Changing a minibinder against a Eubacteriales thioredoxin

The target is a thiol-disulfide isomerase/thioredoxin from Eubacteriales. Its binding site is an exposed strand and adjoining loop, flanked by helices, and the starting design is a minibinder of 70 residues. All structures and effects on binding here are computed, and none has been tested by experiment.

Target sequence: MSSNATCYIGVTQNTQEGSQTNQDAEKEEMKAPDFTVLDADGNSVNLSDLFGKPIVLNFWASWCPPCKSKMPEFNEVYEEVGEDITFMMVDLADGQRETKEKGAQYVKDQGFSFPVYFDTKQDAVSKYGIASIPTTIFIDKDGYIVTGAEGAIGVKTLQKGIDLIK

Starting binder: QITDVKLIVYNAEPDKEQKKKLKKLAKRFLKRAKEFLKDPDPDDLIKAVHYPVNLGGNPYKFRIPYKLSQ

The binder's second strand pairs with the target's backbone at Gly148 and Glu150, and the loop before it continues along target Ala152 to Gly154. The binder's first helix runs from target Glu29 and Met30 toward Thr157 and Lys160. Each step alters the best design so far and is compared with it.

The first step is p.Lys47Ile, on the binder's second strand. The lysine packs against target Thr6 and Glu150, hydrogen bonds to Tyr8, and pairs with the Glu150 backbone. Predicted affinity is about the same, and the change is not kept. Isoleucine loses Thr6 and Tyr8 but preserves both contacts with Glu150, suggesting that the lysine's charge contributes little.

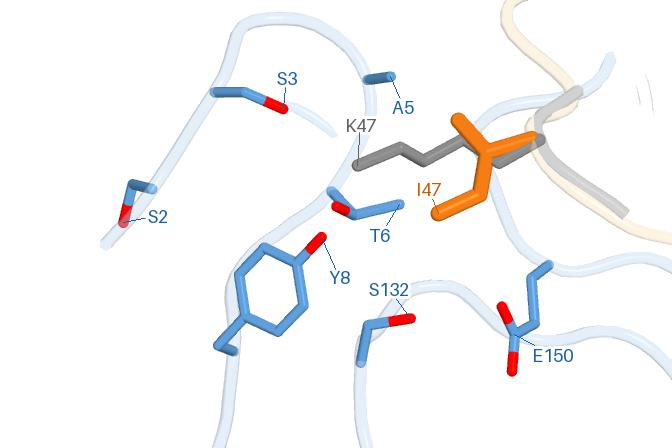
The p.Lys47Ile change near target Thr6, Tyr8 and Glu150, with the old side chain gray, the new one orange and target residues blue. Only one of the repeated predictions is pictured each time, with dashes for its possible hydrogen bonds; a bond that most other predictions lack is treated as absent in the text.

Next, p.Phe36Thr comes with p.Lys47Asn. Besides the lysine just described, this replaces a helix residue that packs against target Phe138, Thr147, Ala149 and Thr157 and makes a backbone hydrogen bond to Lys160. Predicted affinity decreases sharply. Thr36 reaches only Thr147, while Asn47 keeps the backbone pairing and hydrogen bonds to target Thr6. The lost aromatic packing is a likely cause, though this step cannot separate the changes.

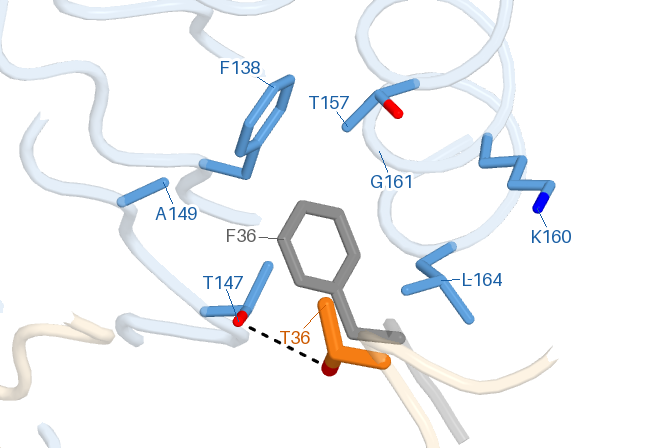
The p.Phe36Thr change with target Phe138, Thr147, Ala149, Thr157 and Lys160.

The changes p.Ala48Gly and p.Tyr51Phe both lie on the second strand. Ala48 pairs with and packs against target Glu150; Tyr51 rests on target Val146 and Thr147 and hydrogen bonds to the latter. Predicted affinity is lower. Glycine retains only the backbone pairing, and phenylalanine packs on Ile145 and Thr147 without the hydrogen bond. Either a more flexible strand or the missing hydroxyl could be responsible.

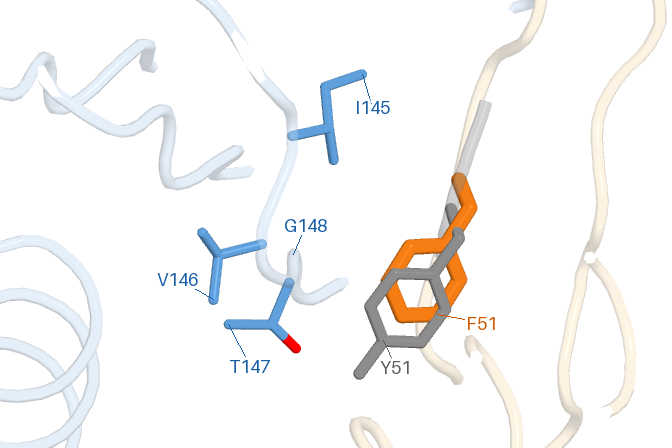
The p.Tyr51Phe change beside target Ile145 to Gly148.

Farther along that strand, p.Leu55Lys replaces a leucine packed against target Glu29. Predicted affinity falls steeply, and the binder can no longer be placed with confidence. A lysine might seem a natural partner for glutamate, but the leucine's nonpolar packing, perhaps also within the binder, may matter more.

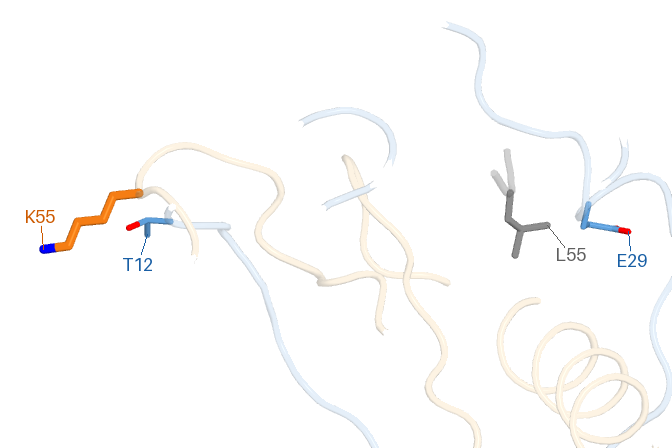
The p.Leu55Lys variant laid onto the earlier pose, near target Thr12 and Glu29.

In the loop after the first helix, p.Lys38Glu reverses the charge of a residue whose backbone hydrogen bonds to target Lys160. Predicted affinity is essentially unchanged, so the lysine stays. Glutamate makes the same bond, as expected for a contact that needs no particular side chain.

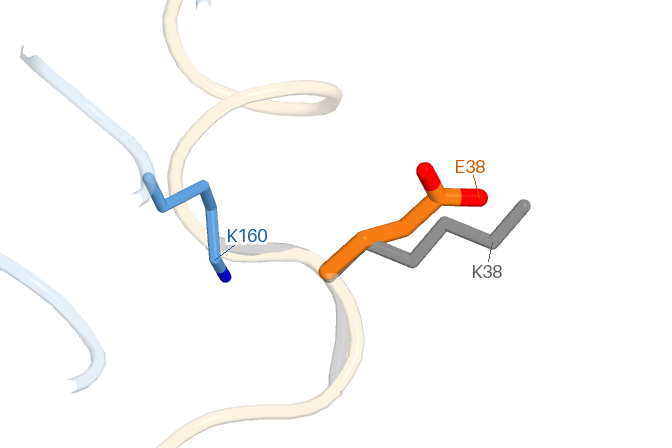
The p.Lys38Glu change beside target Lys160.

With p.Leu22Ile, the run tries a helix position that only grazes target Gln20. Predicted affinity holds about level, and the starting design is retained. Isoleucine packs against target Ile9, but this exchange of similar nonpolar residues seems to matter little.

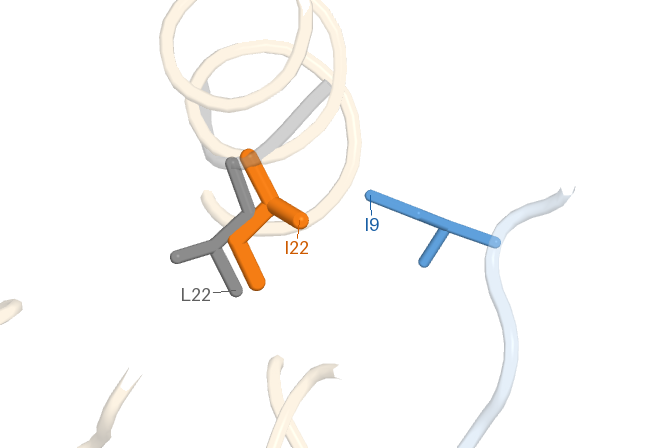
The p.Leu22Ile change near target Ile9, with the old binder laid onto the new pose.

Then p.Phe36Val alone replaces the ring lying against target Phe138, Thr147, Ala149 and Thr157. The result is a much lower predicted affinity. Valine keeps the backbone bond to Lys160 but packs only on Thr147, and binder Lys47 and His50 loosen their hold on target Glu150. Since both valine and the earlier threonine fall short of most of this patch, the position probably needs size as well as nonpolar character.

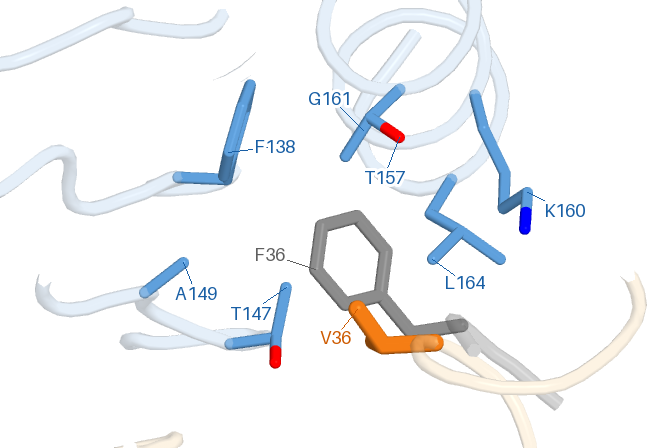
The p.Phe36Val change with target Phe138, Thr147, Ala149, Thr157 and Lys160.

The following step pairs p.Tyr10Arg, at a loop residue packed on target Gly129, with p.Leu22Pro, at the helix residue that skims Gln20. Predicted affinity decreases. Neither new residue has a stable contact, and the binder shifts, bringing its His50 and Pro52 against target Ile137. Proline may disturb the helix, or the tyrosine's packing may be missed.

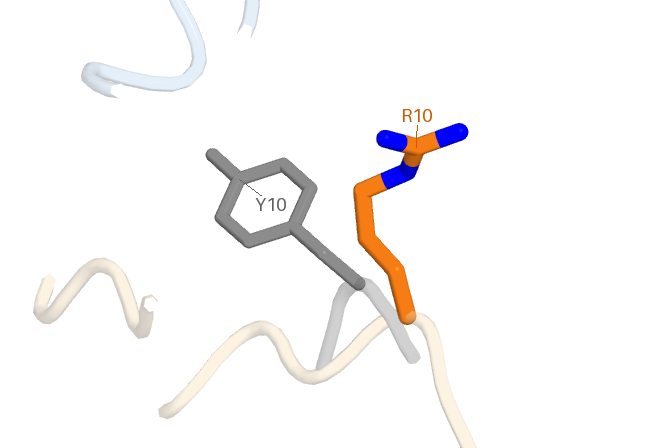
The p.Tyr10Arg change, with the old binder laid onto the new pose and no target residue close enough to draw.

Also on the first helix, p.Lys24Glu changes a residue with no consistent target contact. Predicted affinity increases, and this becomes the best design so far. The glutamate merely brushes target Asn22 and Asp24. Binder Phe36 gains packing on target Lys160, while binder Arg28 and Arg32 lose contacts, so the interface offers no clear explanation. Relief of repulsion along this lysine-rich helix is one possibility.

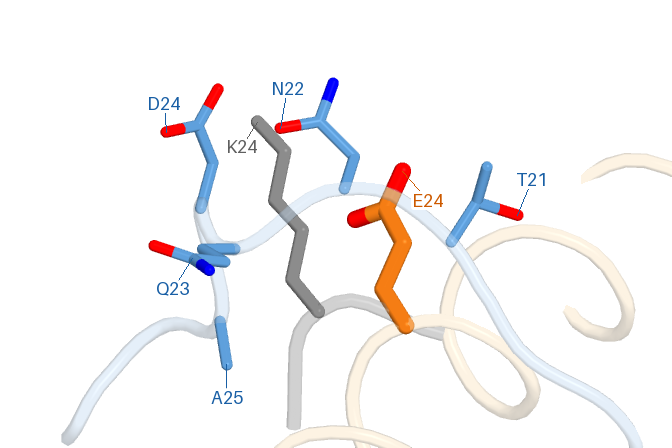
The p.Lys24Glu change beside target Thr21 to Ala25.

On that background, p.Lys61Arg alters a third-strand lysine that hydrogen bonds to the backbones of target Tyr128 and Gly129. Predicted affinity is lower with arginine, which bonds to and packs on Gly129 but loses Tyr128. The binder shifts and its His50 leaves target Glu150. The broader guanidinium group may fit these backbone oxygens less well than lysine's compact amine.

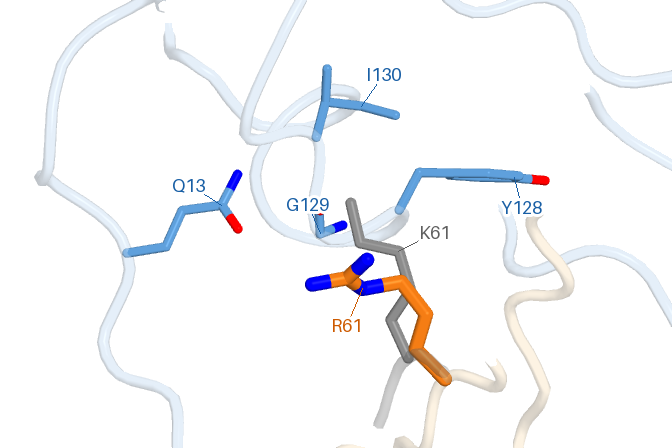
The p.Lys61Arg change with target Gln13, Tyr128, Gly129 and Ile130.

The changes p.Ile8Leu and p.Val49Ala affect the first and second strands. Ile8 lightly touches target Asn14, and Val49 is in marginal contact with target Thr147 and Gly148. There is a large decrease in predicted affinity, and no reliable pose emerges. Such faint contacts hardly account for it. Both old residues branch at the beta carbon, which favors strands, so the binder's own sheet may be weakened.

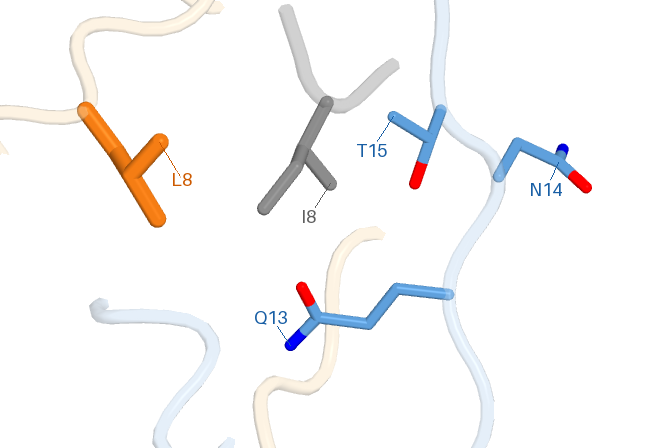
The p.Ile8Leu variant laid onto the earlier pose, near target Gln13 to Thr15.

The single change p.Val53Ala trims a second-strand residue that scarcely reaches target Glu29 and Met30. Predicted affinity drops heavily, leaving the binder's placement uncertain. The contacts again say little, but valine may support the binding strand through its shape and packing.

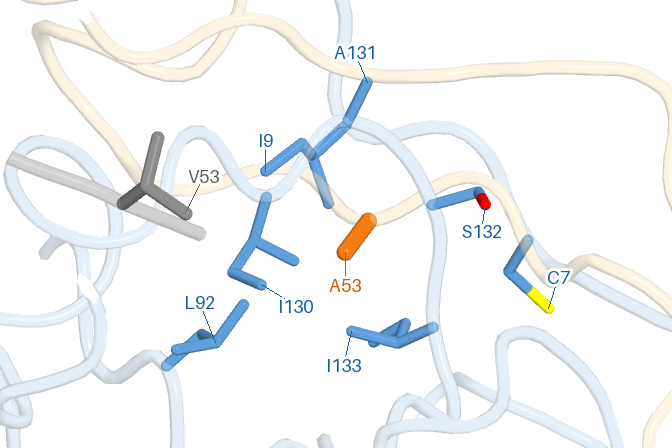
The p.Val53Ala variant laid onto the earlier pose, near target Cys7, Ile9, Leu92 and Ile130 to Ile133.

Now p.Glu13Ser is combined with p.Lys47Asn. The loop glutamate hydrogen bonds to target Gln16, and the lysine packs on target Ala5, Thr6 and Glu150 while pairing with the Glu150 backbone. Predicted affinity is lower for the pair. Serine has no lasting contact, asparagine keeps only the backbone bond, and the binder moves. Since isoleucine was tolerated at 47, lost packing seems likelier than lost charge there, though the serine may also contribute.

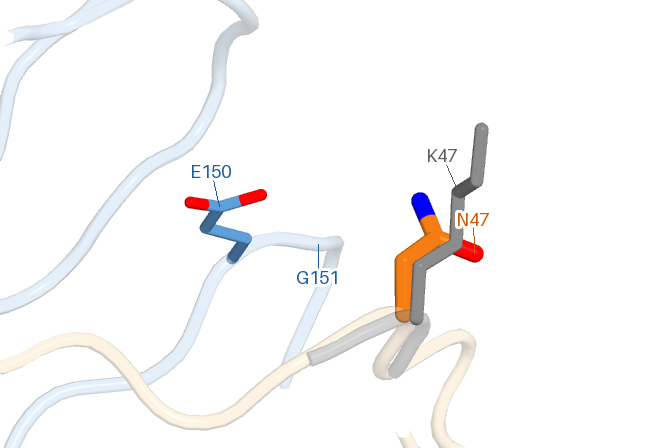
The p.Lys47Asn change near target Glu150 and Gly151, with the old binder laid onto the new pose.

The next step makes p.Asp4His near the amino terminus and p.Leu25Phe in the first helix. Neither old residue contacts the target consistently in the current model, although Leu25 lay against target Glu29 at the start. Predicted affinity is higher, and both changes join Glu24 in the best design so far. His4 stays free of the target, while Phe25 packs on target Glu26 and Glu29. The larger ring plausibly reaches the nonpolar stems of those glutamates, but its effect is not isolated from that of His4.

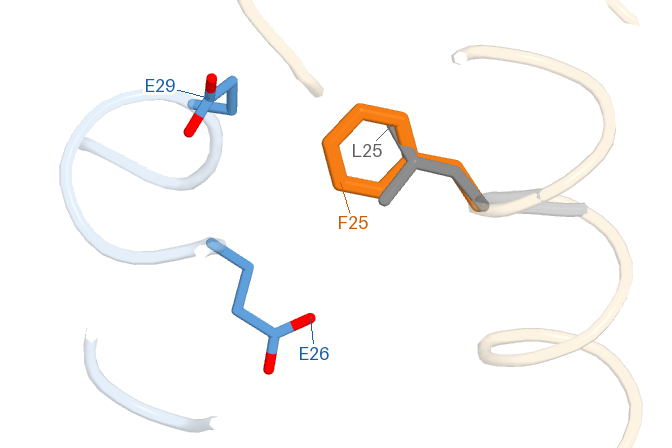
The p.Leu25Phe change with target Glu26 and Glu29, the old binder laid onto the new pose.

Back on the second strand, p.Ala48Ile enlarges the alanine that pairs with and packs against target Glu150. Predicted affinity decreases greatly. Isoleucine keeps both contacts, but the binder is displaced, and its Lys47 and His50 lose their side-chain contacts with Glu150. The extra bulk probably crowds its neighbors. Together with the earlier glycine variant, this suggests that alanine is about the size that fits.

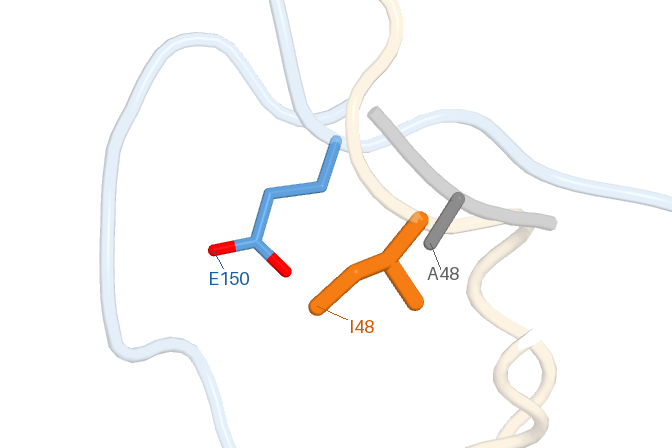
The p.Ala48Ile change beside target Glu150.

In the preceding loop, p.Leu45Asn and p.Ile46Lys are made together. Leu45 pairs with the backbone of target Ala152, and Ile46 packs on target Ile153. Predicted affinity is far lower. Asparagine preserves the backbone bond and lysine lies against target Ala149 and Ile153, with the binder repositioned. Putting a charge against this nonpolar surface is probably costly, though losing the leucine could matter too.

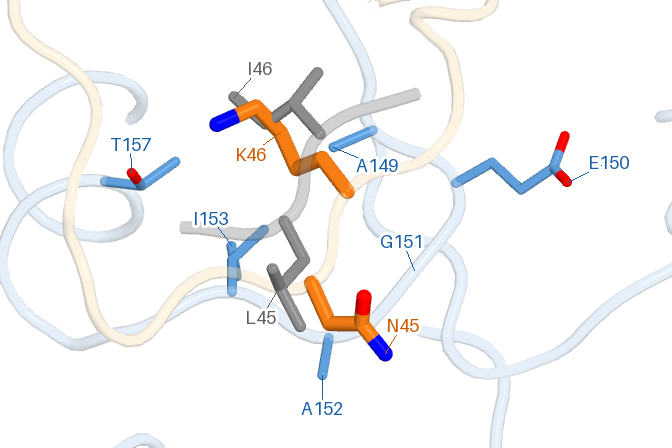
The p.Ile46Lys and p.Leu45Asn changes with target Ala149 to Ile153 and Thr157.

Aromatic residues enter with p.Val5Phe and p.Leu55Tyr. Val5, on the first strand, has no regular target partner, while Leu55 packs on target Glu29. Predicted affinity suffers a large decrease. Neither ring settles against the target, the binder shifts, and its Asn54 loses a backbone bond to Glu29. As with lysine, position 55 may not accept a longer, more polar residue, but Phe5 could also disrupt the fold.

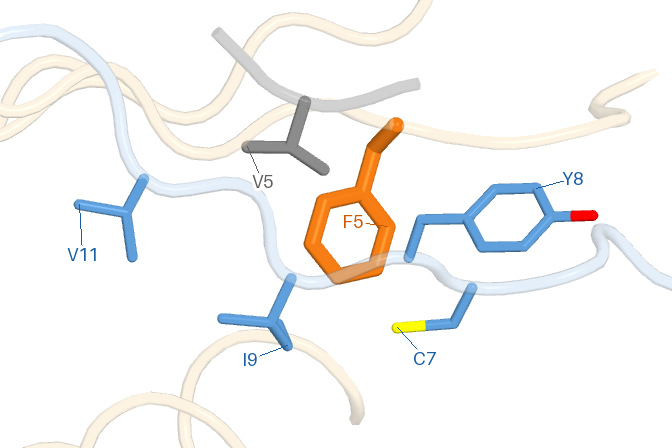
The p.Val5Phe change near target Cys7, Tyr8, Ile9 and Val11.

The conservative changes p.Asp39Glu and p.Val49Ile affect a loop residue just touching target Lys160 and the strand residue grazing target Thr147 and Gly148. Predicted affinity decreases, and the pair is not kept. Glu39 remains marginal, while Ile49 packs on target Gly148 and Ala149 in a shifted pose where binder Asp44 loses target Ile153. Both smaller and larger residues at 49 thus accompany decreases, hinting at a close fit, although neither is tested alone.

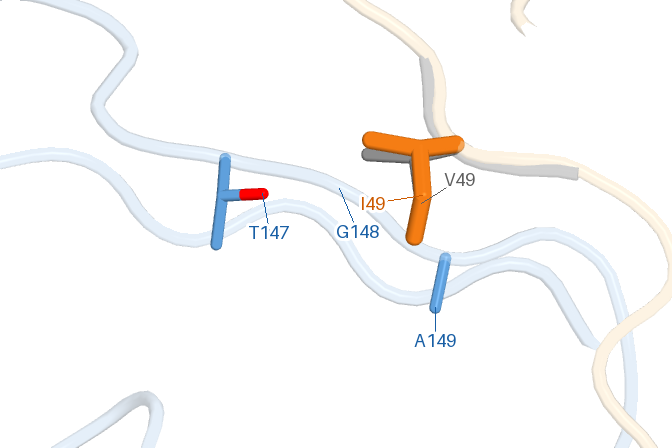
The p.Val49Ile change near target Thr147 to Ala149, with the old binder laid onto the new pose.

The best design overall carries p.Asp4His, p.Lys24Glu and p.Leu25Phe. Its predicted affinity is higher than that of the starting design, and its interface is modeled with confidence.

Final binder: QITHVKLIVYNAEPDKEQKKKLKEFAKRFLKRAKEFLKDPDPDDLIKAVHYPVNLGGNPYKFRIPYKLSQ

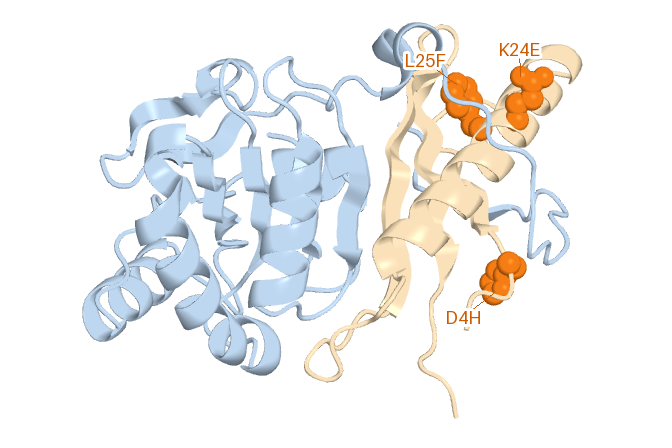
The whole final complex, with the target pale blue, the binder pale orange and side chains that differ from the start as orange spheres.

For this target, the predictions favor a binder whose backbone pairs with target Gly148, Glu150 and Ala152, backed by a large nonpolar ring at binder position 36 over target Thr147, Ala149, Thr157 and Lys160. Single changes also support a small alanine at binder position 48, valine at 53, leucine at 55 against target Glu29, and lysine at 61 against the target's Tyr128 and Gly129 backbone, as well as glutamate at 24 on the periphery.

With less certainty, because they are changed in pairs, the predictions favor binder Phe25 against target Glu26 and Glu29, nonpolar residues at 45 and 46, valine at 49, and Tyr51 hydrogen bonding to target Thr147. Binder positions 38 and 47 contribute backbone bonds and allow some side-chain variation. The predictions argue against shrinking 36 or 53, enlarging 48, or placing lysine at 55, and they caution that a residue with little target contact may still be needed to hold the binder in shape.